# Sequence substitutions in a minibinder against cyanobacterial Psb28

The target was the photosystem II reaction center protein Psb28 from Prochlorococcus, possibly one domain of it. Psb28 is known as a factor that associates with photosystem II during its assembly. All structures and binding outcomes described here were computed; none was measured in an experiment.

Target sequence: MTKINENVAIQFVKGENEKDQPEIRLFRNLDGKKGKAVYKFYKPKTITLTNYKSVQRMFLIDSEGVLSTKKIDLSISEDHVKEVKSTYNWNSEEEFERFMRFASRYANSLSQN

The binder was a minibinder of 72 residues. Each mutant was built on the best design so far, called the incumbent, and replaced it only if it was predicted to bind better.

Starting binder sequence: MKVTVEIKQNKKGNLIFIYTTETGLKFIVEIKTSKPLTEKEVRKIAKEVAKALFPEVKEIELIFKNNLKLIN

Here is the predicted structure of the unmutated complex.
Amino acid sequence: MTKINENVAIQFVKGENEKDQPEIRLFRNLDGKKGKAVYKFYKPKTITLTNYKSVQRMFLIDSEGVLSTKKIDLSISEDHVKEVKSTYNWNSEEEFERFMRFASRYANSLSQN
Amino acid sequence: MKVTVEIKQNKKGNLIFIYTTETGLKFIVEIKTSKPLTEKEVRKIAKEVAKALFPEVKEIELIFKNNLKLIN
């Protein structure tokens, strides 16, 4: 569901925006057309010991729509989800540019909060 | 807005650009290179990525770390 004010968000659980800033690492070649973005959320608030097994995708949501990835690695301690690491890959100029528009919008949304 | 870019190189020879905004937001961009680059090329990449991530940026500060192996 797209919000009226064009919310920019990352979700692991449908309808639940991640609230804390992730660590964001981009790995790419010189021209940027092939690469990946790794998002690390420490102690994510939306993923719990009761729901973590149902977390299958990270969703990157903006006004243009939704990008997603199934490359999710969870680190779980005795009493909480310690970390979630998600990897989003791109393999073309068009995919790179689409991802960069999301990344820019997300960065802007974080700067204003 | 102002963005600070720390530029360094890891042991594999990849360039690492650490973008930090005034609010503390951080993006880390690692670029695999097959050859050494000039300082001019590295400055160009740092600024192009900064403007792509932060289109409204007004000031870009570049900080080069000791571990860079640049040509010329």
């Amino acid at each position: 569901m797209t919000k009226i004010n064009e919310n920019v968000a990352i979700q692991f659980v449908k309808g639940e925006n991640e609230k804390d800033q992730p660590e964001i690492r981009l790995f790419r070649n010189l021209d940027g057309k092939k690469g990946k973005a790794v998002y690390k959320f420490y102690k994510p608030k939306t993923i719990t010991l009761t729901n973590y097994k149902s977390v299958q995708r990270m969703f990157l949501i903006d006004s243009e729509g939704v990008l997603s990835t199934k490359k999710i690695d969870l680190s779980i301690s005795e009493d909480h989800v310690k970390e979630v690491k998600s990897t989003y890959n791109w393999n073309s100029e068009e995919e790179f540019e689409r991802f960069m528009r999301f990344a820019s919008r997300y960065a802007n949304s974080l700067s204003q909060n | 807005m102002k963005v600070t870019v720390e530029i360094k190189q890891n042991k594999k020879g990849n360039l690492i650009f650490i973008y930090t905004t005034e609010t503390g937001l951080k993006f880390i961009v690692e670029i695999k290179t097959s050859k050494p680059l000039t300082e001019k090329e590295v400055r160009k990449i740092a600024k192009e990525v900064a403007k792509a991530l932060f289109p409204e940026v007004k000031e870009i500060e570049l900080i080069f770390k000791n571990n860079l192996k640049l040509i010329n």

The site on the target combined a strand, E23 to R28, with the loop after it (N29, L30) and a helical stretch from M100 to L110 that ran on into S111 and Q112. In the starting model, the binder's third strand paired with the target strand through the backbones of I28 and E30, with K32 continuing the pairing just beyond. Binder residues L25, F27, L53 and F54 faced the target's helical side, where A107 was a shared neighbor.

## 1. E30Y + I31L

Both substitutions fell in the binder's pairing strand. E30 paired through its backbone with target L26 and R28 and lay against F27; its neighbor I31 packed against R28 and L30. Under E30Y + I31L, predicted affinity for the target went down. Y30 kept the backbone pairing and added packing and a hydrogen bond to R25, while L31 also reached N29. The modelled contacts grew, so they do not explain the loss.

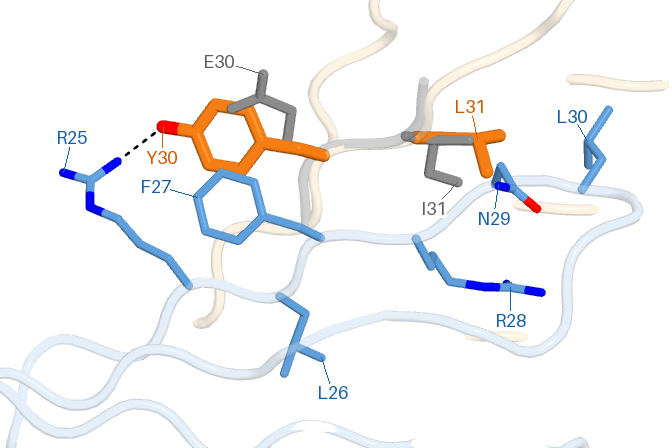
E30Y + I31L, with the old side chains in gray, the new ones in orange and target residues R25, L26, F27, R28, N29 and L30 in blue. Only one of the repeated predictions is pictured each time, with dashes for its possible hydrogen bonds; a bond that most other predictions lack is treated as absent in the text.

## 2. I28L + P55S

I28, in the middle of the pairing strand, bonded through its backbone to target I24 and L26 and rested its side chain on R25. P55, in a loop, only grazed S104. Predicted binding after I28L + P55S was much weaker. L28 reproduced every contact of I28, and S55 gained a backbone hydrogen bond to S104. Nothing in these contacts accounts for so large a drop.

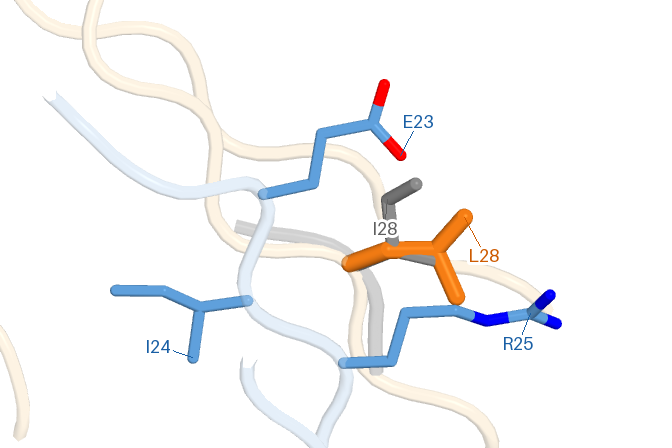
I28L, shown with target residues E23, I24 and R25.

## 3. E30D + K32E + L37Y

E30 paired with L26 and R28 and touched F27, K32 paired with R28 through its backbone, and L37 made only slight contact with L30. Carrying E30D + K32E + L37Y, the binder formed an interaction predicted to be far weaker than the incumbent's. D30 gained a salt bridge to R25, and the backbone pairing survived at both positions. However, V29 and I31 no longer packed on R28, nor T33 on L30; this lost packing may have outweighed the new charge pair.

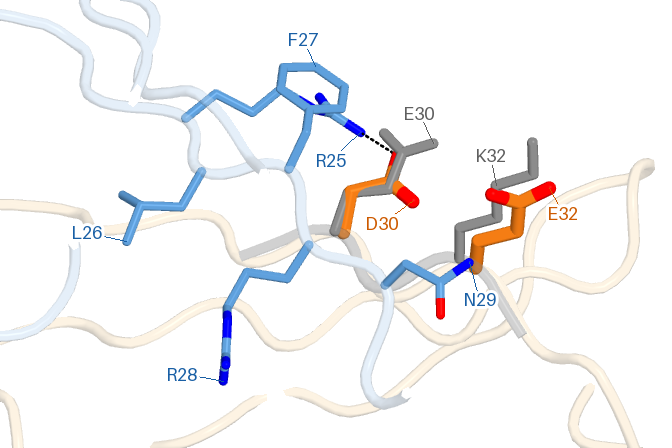
E30D and K32E, shown with target residues R25, L26, F27, R28 and N29.

## 4. P55S + F64L

P55 still did little more than brush S104, and F64, on the binder's fourth strand, had no lasting contact with the target. Against the incumbent, the P55S + F64L variant lost on predicted affinity. S55 formed a hydrogen bond to N108, and I45 came to pack on L30, while L64 stayed clear of the target. The interface offers no reason for the loss.

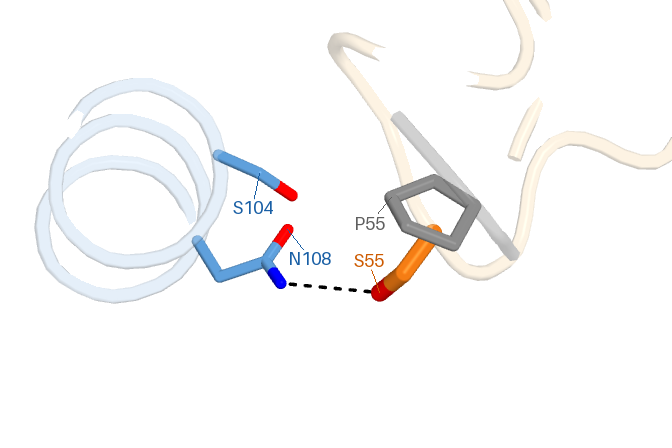
P55S, shown with target residues S104 and N108.

## 5. L25G + P55I

L25, on the pairing strand, covered target A107 and L110, while P55 sat at the edge near S104. Under L25G + P55I, predicted affinity went down sharply. G25 was left with a glancing contact to Q21. I55 packed on N108, and T23, F27 and E30 gained contacts with S111, A103 and R25. A plausible reason is that glycine, having no side chain, could not replace leucine's nonpolar cover.

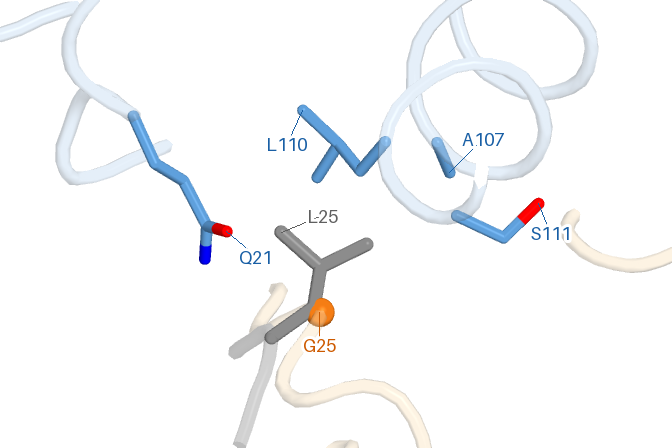
L25G, shown with target residues Q21, A107, L110 and S111.

## 6. I28Y + K32A

I28 paired with I24 and L26 and packed on R25; K32 paired with R28 through its backbone. Predicted binding after I28Y + K32A was weaker. Both new residues retained the contacts of the old ones, so the contact pattern leaves the result unexplained.

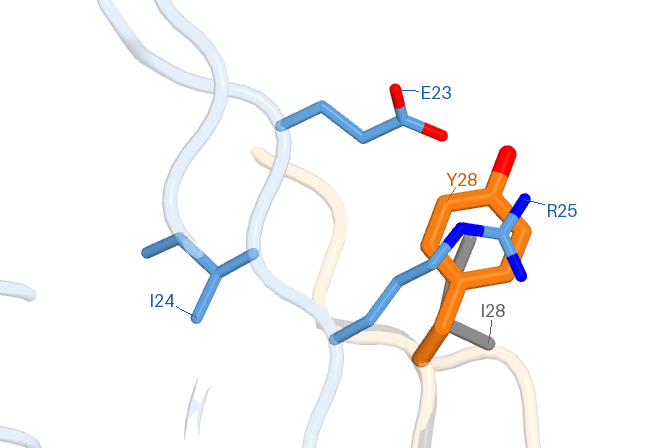
I28Y, shown with target residues E23, I24 and R25.

## 7. F27Y + E56R

F27 packed between target I24 and A107, and E56, in a loop, had no steady contact. Carrying F27Y + E56R, the binder formed an interaction predicted to be stronger than the incumbent's, and this mutant became the new incumbent. Y27 kept the earlier packing, added A103, and made a side-chain hydrogen bond to that residue's backbone. R56 remained free of the target. The likely benefit was a polar group added to a ring that still packed well, though E56R was not tested separately.

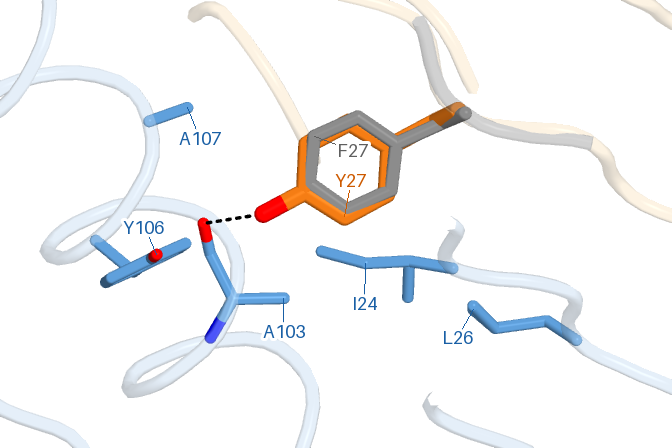
F27Y, shown with target residues I24, L26, A103, Y106 and A107.

## 8. K32N + A52G + P55S

K32 paired with R28 through its backbone, A52 on the first helix sat loosely near M100 and S104, and P55 grazed S104. Against the incumbent, the K32N + A52G + P55S variant won on predicted affinity and was carried forward. N32 kept the pairing, G52 remained a marginal neighbor, and S55 formed a hydrogen bond to N108. Y27 lost its packing on A107, and L53 its backbone hydrogen bond to S104. The S55 bond may have helped, but the three changes cannot be separated.

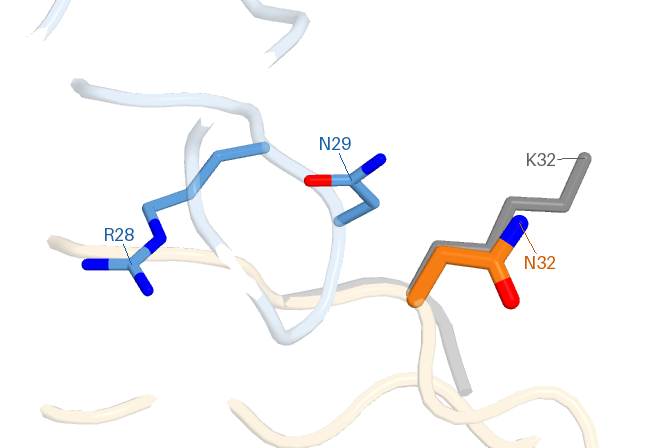
K32N, shown with target residues R28 and N29.

## 9. Y27F + S55G

Y27 now packed on I24 and A103 and bonded to the backbone of A103; S55 bonded to N108. Under Y27F + S55G, predicted affinity went down, and the incumbent stayed. F27 packed on I24 and A107, and G55 merely approached S104. T23, L25 and F54 picked up new contacts with Q21 and N108. The loss of two polar side chains that had been hydrogen bonded is the likely cause.

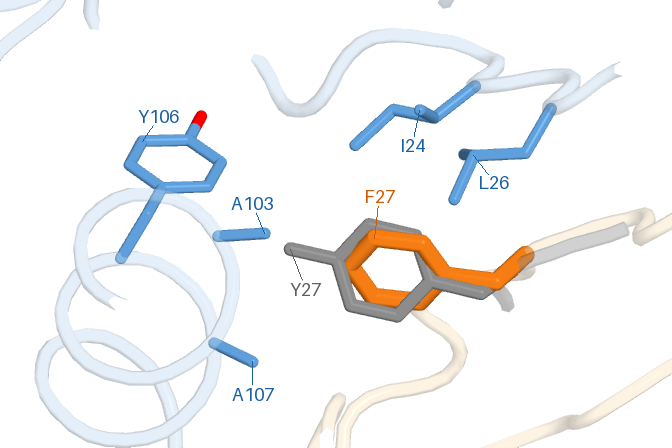
Y27F, shown with target residues I24, L26, A103, Y106 and A107.

## 10. L25F + K65G

L25 packed on A107 and L110, while K65, in a distant loop, did not touch the target. Predicted binding after L25F + K65G was stronger, and the mutant became the incumbent. F25 held both earlier neighbors and added I24 and Y106; M1 and T21 gained contacts with S111. The larger aromatic side chain probably covered more nonpolar surface, although any effect of K65G was not isolated.

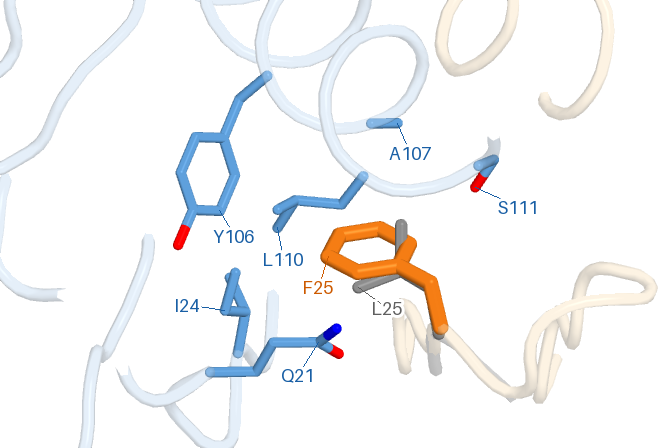
L25F, shown with target residues Q21, I24, Y106, A107, L110 and S111.

## 11. T33W + G52Y

T33, at the end of the pairing segment, packed on L30; G52 lay loosely beside M100 and S104. Carrying T33W + G52Y, the binder formed an interaction predicted to be weaker than the incumbent's. W33 lost its hold on the target, whereas Y52 packed on F96 and M100. Tryptophan may have been too bulky to keep the contact with L30.

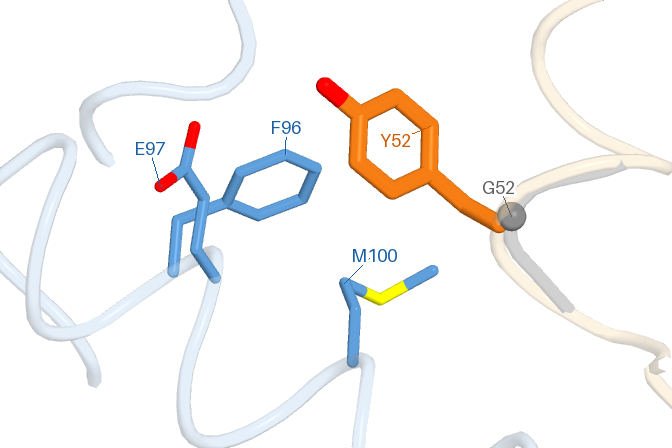
G52Y, shown with target residues F96, E97 and M100.

## 12. G52V + L53M

G52 was again a marginal neighbor of M100 and S104, and L53 packed on M100. Against the incumbent, the G52V + L53M variant tied on predicted affinity, so the incumbent stayed. V52 packed on M100, M53 reached both L26 and M100, and the backbone hydrogen bond of S55 moved from S104 to N108. Swapping one nonpolar side chain for another at position 53 plausibly changed little.

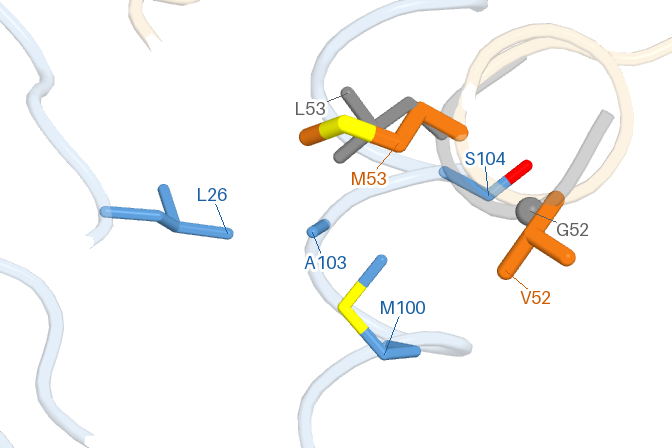
G52V and L53M, shown with target residues L26, M100, A103 and S104.

## 13. Y27F + N32K + F54Y

Y27 packed on I24, L26, A103 and A107 and bonded to the backbone of A103. N32 paired with R28 through its backbone, and F54 packed on A107. Under Y27F + N32K + F54Y, predicted affinity went down. F27 lost the hydrogen bond and A107, while K32 and Y54 kept their predecessors' contacts. E30 gained a salt bridge to R25, but T21 and T23 lost contacts with S111 and L110. The missing tyrosine hydroxyl is a likely contributor.

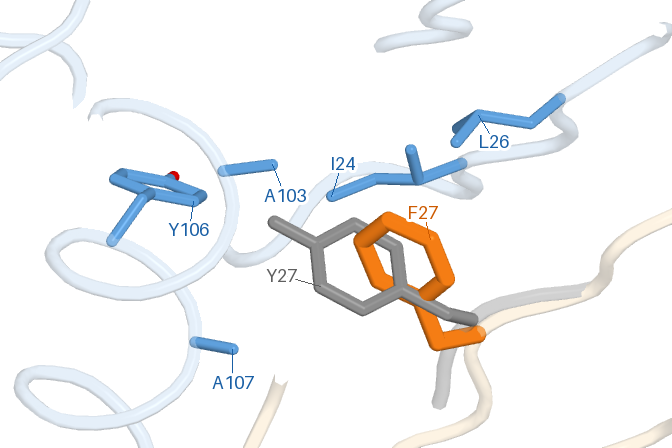
Y27F, shown with target residues I24, L26, A103, Y106 and A107.

## 14. I28D + I31W

I28 paired with I24 and L26 and packed on R25; I31 packed on R28 and L30. Predicted binding after I28D + I31W was much weaker. D28 kept the pairing and added a salt bridge to R25, and W31 held the same neighbors as I31. M1, T23 and I45 lost contacts elsewhere. Placing a charge where a nonpolar side chain had been may have cost more than the salt bridge returned.

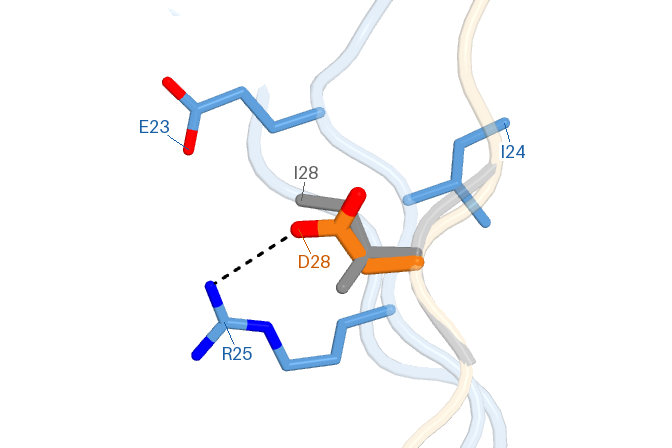
I28D, shown with target residues E23, I24 and R25.

## 15. M1S + T23L

M1 packed on S111, as did T23, whose side chain also bonded to the backbone of L110. Carrying M1S + T23L, the binder formed an interaction predicted to match the incumbent's, which was retained. S1 had no steady contact, L23 kept only the packing on S111, and T21 let go of S111. These peripheral contacts were perhaps worth little.

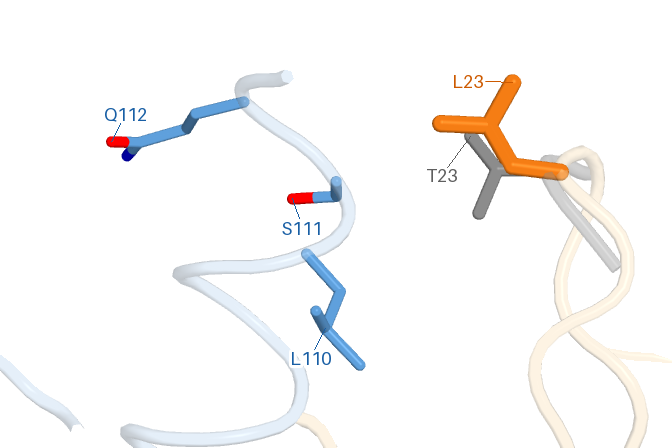
T23L, shown with target residues L110, S111 and Q112.

## 16. Y27L + V49D

Y27 packed on I24, L26, A103 and A107 and bonded to the backbone of A103; V49, on the first helix, skimmed R28. Against the incumbent, the Y27L + V49D variant lost on predicted affinity. L27 touched only I24 and L26, although D49 formed a salt bridge to R28. Leucine has neither the ring nor the hydroxyl of tyrosine, which probably explains the lost contacts with the helix.

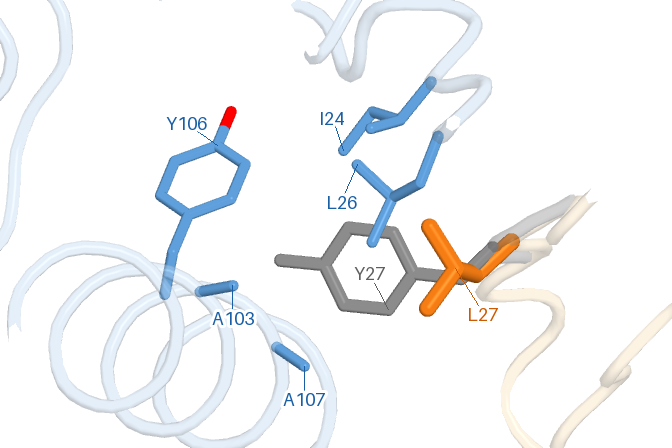
Y27L, shown with target residues I24, L26, A103, Y106 and A107.

## 17. F25L + P36I

F25 packed on I24, Y106, A107 and L110, while P36, in a loop, did not contact the target. Under F25L + P36I, predicted affinity went down. L25 lost I24, M1 and T21 lost S111, and I36 stayed out of contact. The smaller, nonaromatic side chain probably covered less of the site.

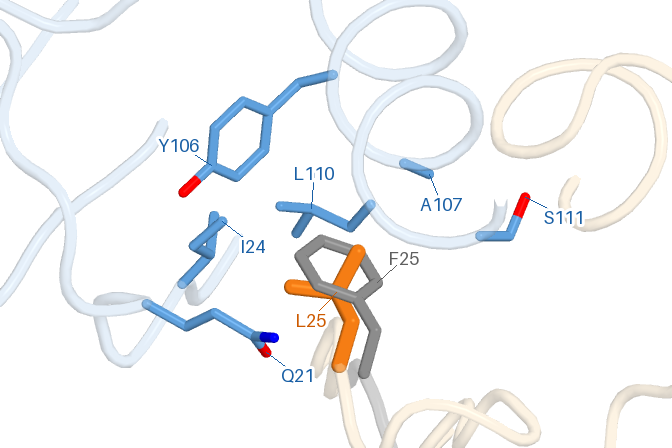
F25L, shown with target residues Q21, I24, Y106, A107, L110 and S111.

## The final design

The incumbent after mutant 10 remained the best design, predicted to bind far better than the starting binder. It carried L25F, F27Y, K32N, A52G, P55S, E56R and K65G.

Final binder sequence: MKVTVEIKQNKKGNLIFIYTTETGFKYIVEINTSKPLTEKEVRKIAKEVAKGLFSRVKEIELIFGNNLKLIN

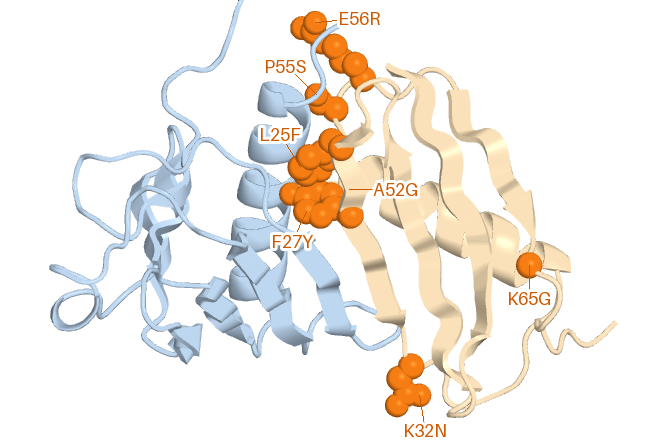
The whole final complex, with the target in pale blue, the binder in pale orange and the side chains that differ from the start as orange spheres.

## What this target wants from a binder

The predictions favored a strand that pairs with target residues I24 to R28 and presents aromatic side chains to the neighboring helix. Position 25 called for a large nonpolar group: phenylalanine did better than leucine in both directions of exchange, and glycine did badly, though always alongside another change. Position 27 favored tyrosine, which joins ring packing to a hydrogen bond with the backbone of A103; every mutant that replaced it with phenylalanine or leucine lost.

Position 28 is best left as isoleucine, since leucine, tyrosine and aspartate all came with losses, even where the contacts were unchanged. Glutamate at 30 likewise outlasted tyrosine and aspartate. Asparagine at 32 and serine at 55 belonged to a winning combination, but serine also appeared in losing ones, so neither is proven helpful alone. Positions 52 and 53 tolerated modest nonpolar changes together.

The predictions also advise against tryptophan at 33, with the caution that it was tried only beside G52Y. More generally, an added salt bridge to R25 or R28 did not rescue a mutant that had given up a well-suited strand residue.